The target is a bacterial transcriptional regulator of the ArsR family.

Target sequence: MDIKKAKNISFEEEAEIFKILGHPMRLKIVCGLLGEGLCVSDIEDCLGEPQPKISQHLAILRAKGIVRAEREGQNIRYRVVHPLVIKIAKLLEREKLKD

Starting minibinder sequence: MTLDEYDRLSPAEVLEVGAEFARENPAARDAFRAFLESIRRGDDEDEILRRLADFLDVLMEDGEEFLERRAAR

Structure prediction before any mutation:
């Protein structure tokens, strides 16, 4: 299939989500935030990346409605809330578990 | 490629970047081909997303270095 022909298929909202997840760091973050979510320091530890870089990605994910930030004491916990993104992240998790 | 530059791309342009990644990475190539073939066949949503997840798995492993190399060109 020609890539140019593929871009005429209209799934505007889904296409934007796939674009956002097509960044490897954002994809790692999303997978880590499945279920109960994580505080920023936990995400930093898991990915081995500096906090300002992770915060930049989280800001975009929050702005697009993919994650929600909730106060947990003195910390902020992030978790995935977008249904399509949850489905994709579960597929990635399911492959590792083979169940 | 900076995050700002990535975010200015259209979804179609992101697919083209993914194809470029697939040309440089054999595992990504196989997964990307399967994903596109699944779409072309008209597979159901679950099958298409499984093929996408296969590609995304390679992207999580190798994609950051690819984007950094691409930006340095």
């Amino acid at each position: 299939m020609d890539i140019k022909k593929a871009k005429n298929i209209s799934f505007e909202e889904e296409a934007e989500i796939f674009k956002i997840l097509g960044h490897p760091m954002r994809l790692k973050i999303v997978c880590g935030l499945l279920g109960e979510g994580l505080c920023v320091s936990d995400i930093e530890d898991c990915l081995g990346e500096p906090q300002p870089k992770i915060s930049q990605h989280l800001a975009i994910l929050r702005a697009k409605g993919i994650v929600r930030a909730e106060r947990e004491g003195q910390n902020i916990r992030y978790r995935v809330v977008h249904p399509l993104v949850i489905k994709i992240a579960k597929l990635l998790e399911r492959e590792k578990l083979k169940d | 490629m900076t995050l700002d530059e990535y975010d200015r791309l259209s979804p179609a342009e992101v697919l083209e970047v993914g194809a470029e990644f697939a040309r440089e990475n054999p595992a990504a190539r196989d997964a990307f081909r399967a994903f596109l073939e699944s779409i072309r066949r008209g597979d159901d949503e679950d099958e298409i997303l499984r093929r996408l997840a296969d590609f995304l798995d390679v992207l999580m492993e190798d994609g950051e270095e690819f984007l950094e190399r691409r930006a340095a060109r």

Everything said here about binding, structures and outcomes alike, comes from computational prediction rather than measurement.

## Mutant 1: V14I

The predicted effect of V14I on binding, judged against the starting parent sequence, is a reduction. Val14, in binder helix 2, rests against target Lys19, whereas the isoleucine mutant cannot be placed reliably. The site may lack room for an extra carbon.

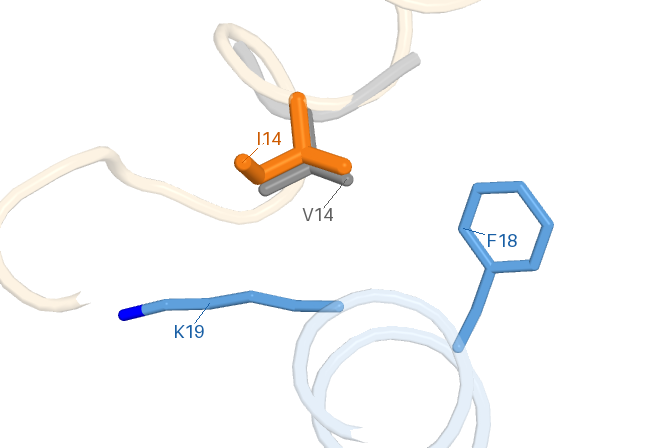
V14I beside target Phe18 and Lys19, with the old side chain in gray, the new one in orange and target residues in blue. Only one of the repeated predictions is pictured each time, with dashes for its possible hydrogen bonds; the description keeps to bonds found in a majority of the models.

## Mutant 2: L52D

L52D likely makes the design a far looser binder than the parent sequence. Leu52, in binder helix 4, lies against target Phe18, and with aspartate no dependable binding arrangement emerges. Burying a carboxylate beside an aromatic ring is probably costly.

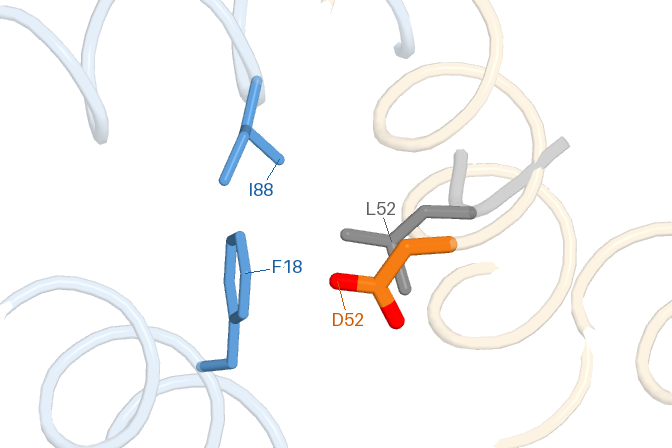
L52D, overlaid on the parent pose, near target Phe18 and Ile88.

## Mutant 3: L52H

The binder with L52H should bind much less avidly than the parent sequence. Its placement is again uncertain. Since both an acid and a polar ring fare badly, the contact with target Phe18 appears to need a hydrophobic side chain.

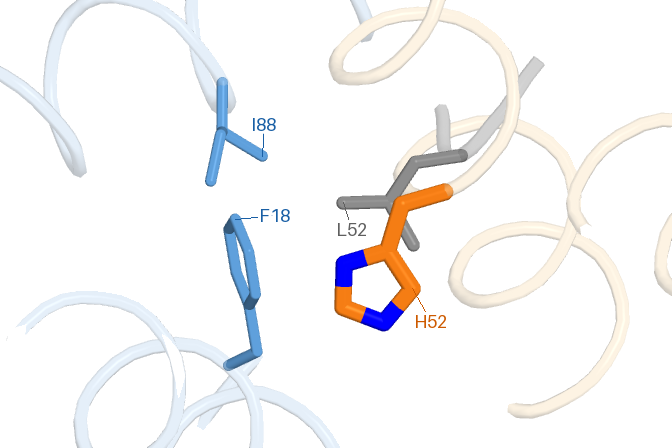
L52H, overlaid on the parent pose, near target Phe18 and Ile88.

## Mutant 4: D57A

With D57A in place, the binder is predicted to bind more tightly. This helix 4 residue only grazes target Leu92 before and after, so contacts do not explain the gain. Alanine may help by favoring the helix or by removing charge near a nonpolar surface. The edit is carried forward.

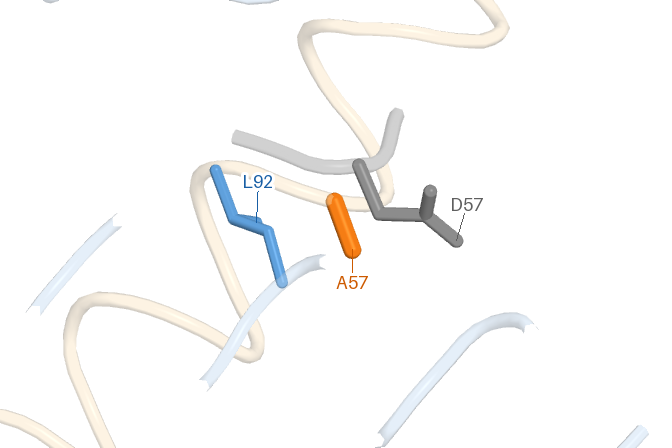
D57A beside target Leu92.

## Mutant 5: D7T

The computed effect of D7T, judged against the parent sequence, is a large reduction in binding. Asp7, in binder helix 1, forms a salt bridge with target Arg26 and a backbone hydrogen bond to target Lys19. The mutant has no reliable pose, plausibly because neutral threonine cannot replace the charge pair.

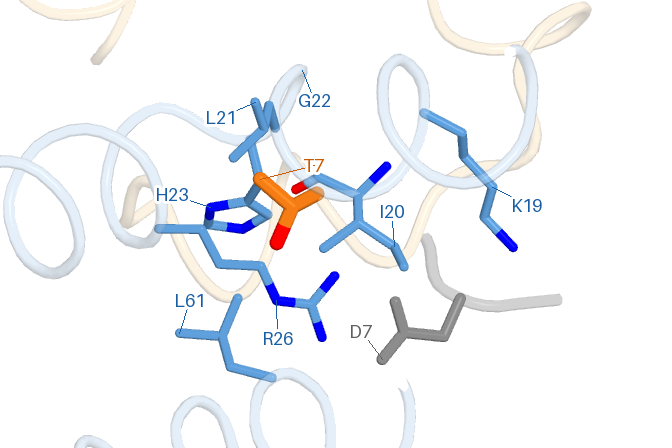
D7T, overlaid on the parent pose, with target residues including Lys19, His23 and Arg26.

## Mutant 6: L49N

L49N likely yields a much looser binder than the parent sequence. Leu49, in binder helix 4, nestles against target Leu84, Lys87 and Ile88, while the mutant cannot be positioned with confidence. A short, polar amide is presumably a poor match for this largely aliphatic patch.

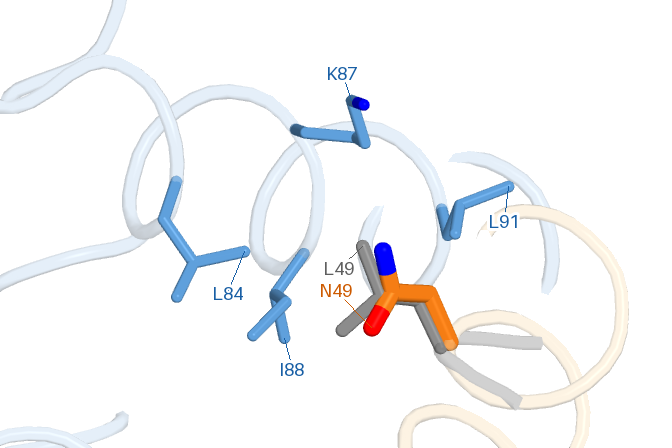
L49N near target Leu84, Lys87, Ile88 and Leu91.

## Mutant 7: L49H

The binder with L49H should bind less avidly than the parent sequence. Histidine keeps leucine's three partners and hydrogen-bonds to target Glu14 and Lys87. Elsewhere, the binder gains contacts with target Phe18 and Ile88, and its Leu59 loses target Leu27. Retained packing may explain why histidine costs less than asparagine, but the new hydrogen bonds apparently do not repay the loss of leucine.

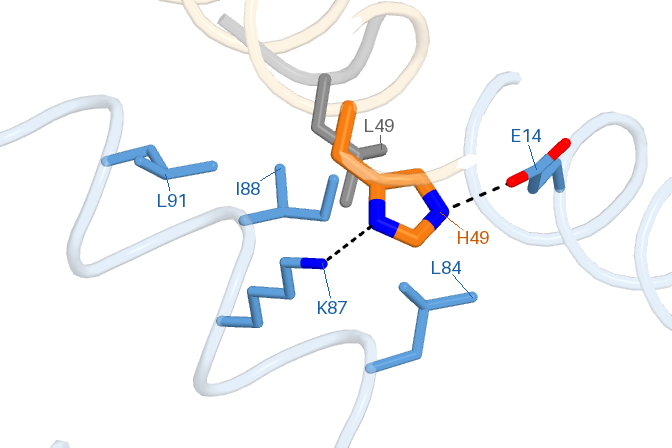
L49H among target Glu14, Leu84, Lys87, Ile88 and Leu91.

## Mutant 8: G18M

Once G18M is introduced, the binder is expected to bind more tightly. Gly18, in binder helix 2, has no consistent target contact, while methionine lightly brushes target Phe18 and Gly22. So faint a contact may be only part of the reason, since methionine also suits a helix better than glycine does. The edit joins D57A in the parent sequence.

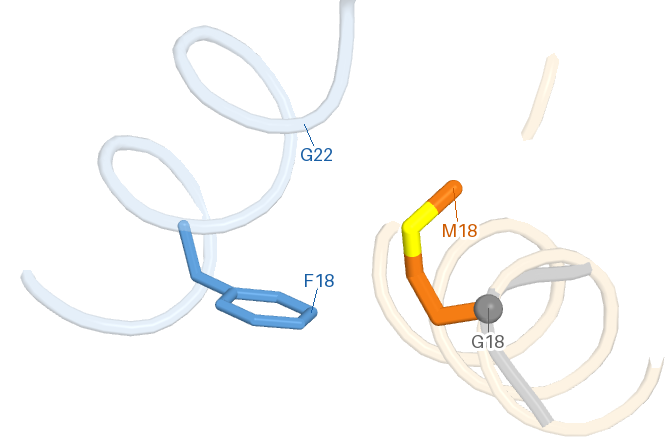
G18M near target Phe18 and Gly22.

## Mutant 9: L3Y

Judged against the parent sequence, L3Y reduces predicted binding. Leu3, in binder helix 1, contacts target His23, Gln56 and His57. Tyrosine keeps both histidines but trades Gln56 for Lys53. Binder Pro11 also loses target Lys19, although contacts with target Phe18 and Leu92 appear elsewhere. The larger ring may shift how the binder sits, but these mixed changes give no clear cause.

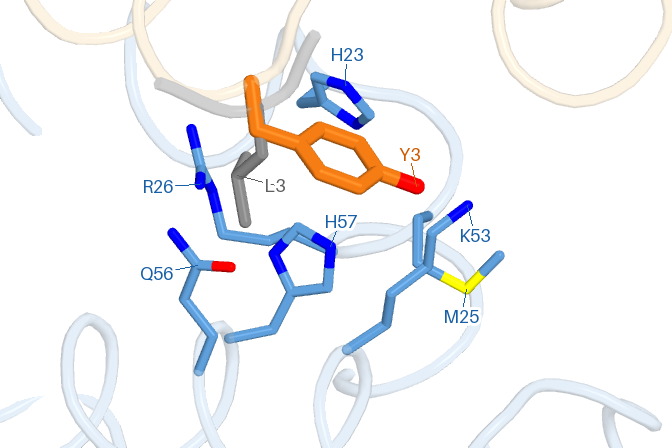
L3Y with target residues including His23, Lys53, Gln56 and His57.

## Mutant 10: R50N

R50N likely makes the binder neither tighter nor looser than the parent sequence. Arg50, in binder helix 4, leans on target Leu91, which the shorter asparagine scarcely reaches. That contact seems to contribute little, and arginine is retained.

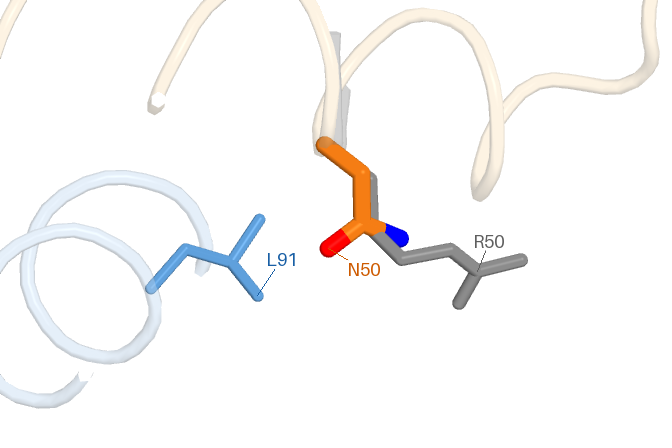
R50N beside target Leu91.

## Mutant 11: L56F

The binder with L56F should bind more avidly than the parent sequence. Leu56, in binder helix 4, contacts only target Leu27. Phenylalanine keeps that partner and also reaches target Phe18, Leu21, Gly22, Ile88 and Leu92. The ring appears to fill a hydrophobic pocket that leucine leaves partly empty, and the edit is carried forward.

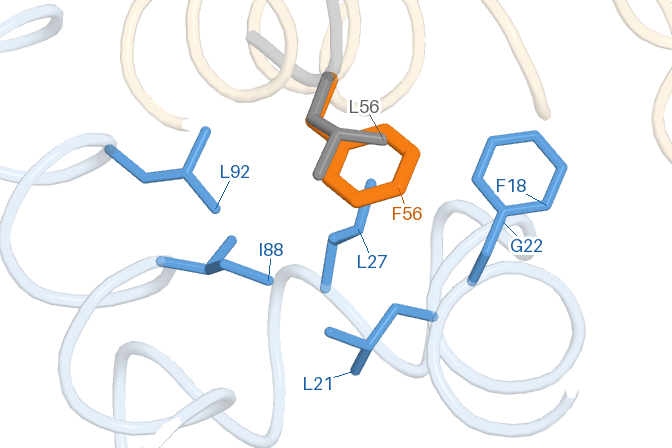
L56F among target Phe18, Leu21, Gly22, Leu27, Ile88 and Leu92.

## Mutant 12: P11N

With P11N in place, the binder is predicted to bind more loosely. Pro11, in binder helix 2, sits against target Ala15 and Lys19, and asparagine keeps only Ala15. Binder Phe56 also loses target Gly22, while binder Val14 gains target Phe18. Proline's compact, nonpolar ring probably fits this surface better than a flexible amide.

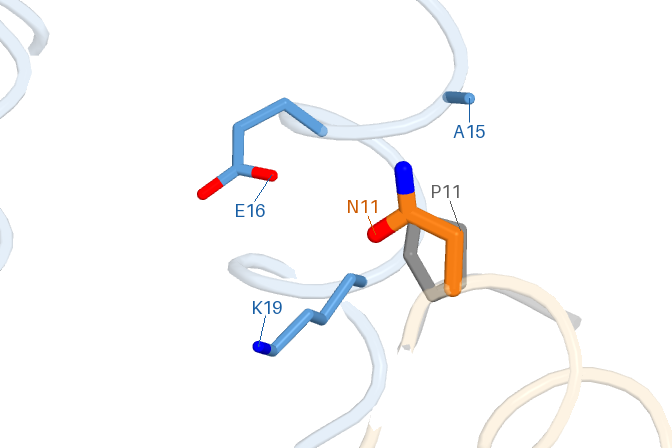
P11N near target Ala15, Glu16 and Lys19.

## Mutant 13: A53V

The modelled effect of A53V on binding, judged against the parent sequence, is neutral. Ala53, in binder helix 4, touches target Leu91, and valine adds target Ile88 and Leu92. However, binder Glu45 loses its salt bridge to target Lys87, and binder Arg50 and Phe56 lose target Leu91 and Leu92, respectively. Gains and losses seem to cancel, and alanine stays.

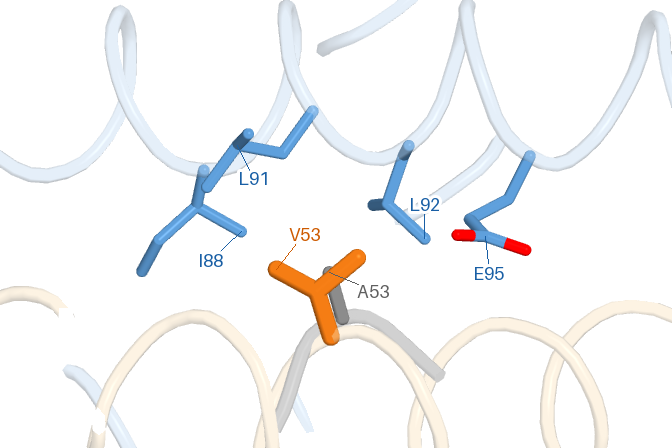
A53V near target Ile88, Leu91, Leu92 and Glu95.

## Mutant 14: P11D

P11D likely makes the design a far looser binder than the parent sequence. Aspartate gives up proline's contacts with target Ala15 and Lys19 and lies close to the negatively charged target Glu16. Binder Met18 also loses target Gly22, and binder Glu45 its salt bridge to target Lys87. Repulsion added to lost packing would explain why aspartate fares worse than asparagine.

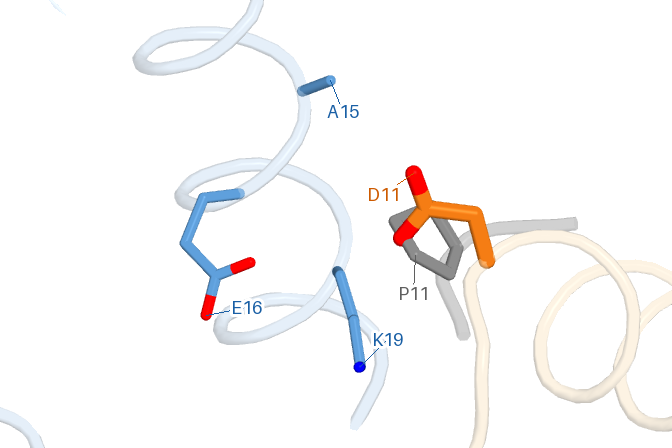
P11D near target Ala15, Glu16 and Lys19.

## Mutant 15: F56Y

The binder with F56Y should bind about as avidly as the parent sequence. Tyrosine keeps the other pocket contacts but exchanges packing against target Phe18 for a hydrogen bond to its backbone. That bond may just offset the cost of burying a hydroxyl group. Phenylalanine is kept.

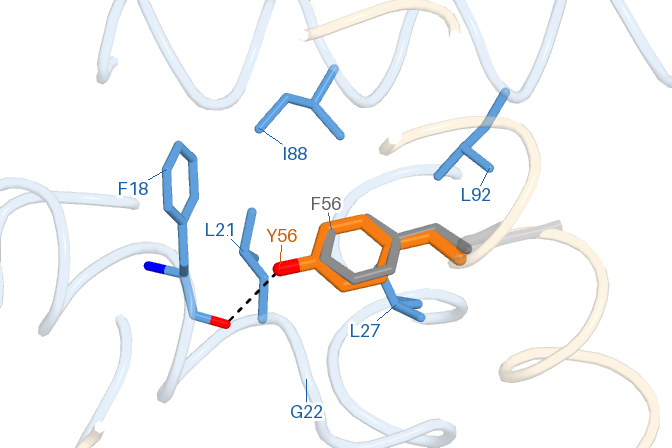
F56Y among target Phe18, Leu21, Gly22, Leu27, Ile88 and Leu92.

## Mutant 16: D7E

Once D7E is introduced, the binder is expected to bind much as before. Glutamate preserves the salt bridge to target Arg26 and the backbone hydrogen bond to target Lys19, and adds a contact with target Ile60. Together with D7T, this suggests that charge matters more here than length. Aspartate is retained.

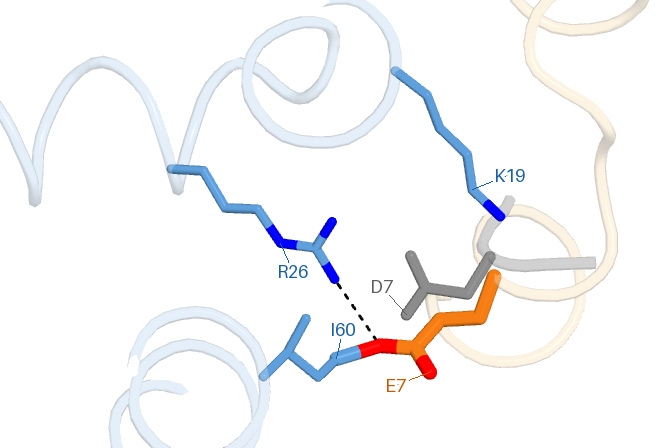
D7E near target Lys19, Arg26 and Ile60.

## The resulting design and the target's preferences

The best design of the series carries G18M+L56F+D57A. It is predicted to bind far better than the starting sequence, and its interface is modelled with confidence.

Final sequence: MTLDEYDRLSPAEVLEVMAEFARENPAARDAFRAFLESIRRGDDEDEILRRLADFFAVLMEDGEEFLERRAAR

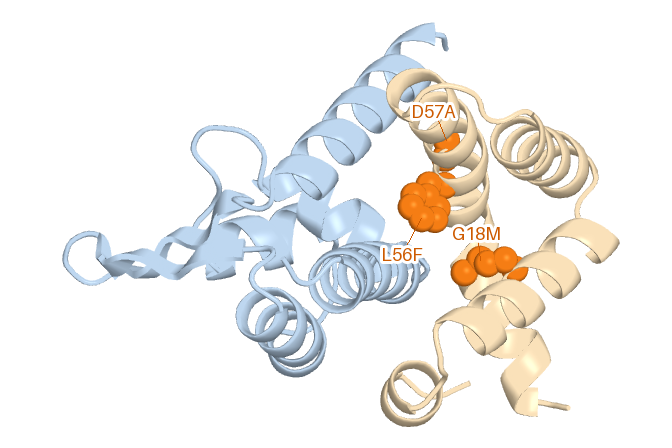
The final complex, with the target in pale blue, the binder in pale orange and the side chains of G18M+L56F+D57A as orange spheres.

The predictions favor a binder whose helix 4 presents a hydrophobic face to the target. An aromatic ring at binder position 56, either phenylalanine or tyrosine, suits the pocket lined by target Leu21, Leu27, Ile88 and Leu92. Leucine is preferred at binder positions 49 and 52, against target Leu84, Lys87 and Ile88 and against target Phe18, respectively. At the margins, methionine is favored over glycine at binder position 18 and alanine over aspartate at 57, while 50 tolerates asparagine and 53 valine.

Nearer the binder's N-terminus, the predictions favor an acidic side chain at position 7 to pair with target Arg26, and proline at 11 against target Ala15 and Lys19. They argue against enlarging binder Leu3 to tyrosine or Val14 to isoleucine. Above all, they disfavor polar side chains at binder positions 49 and 52, loss of the charge at 7, and a negative charge at 11 beside target Glu16.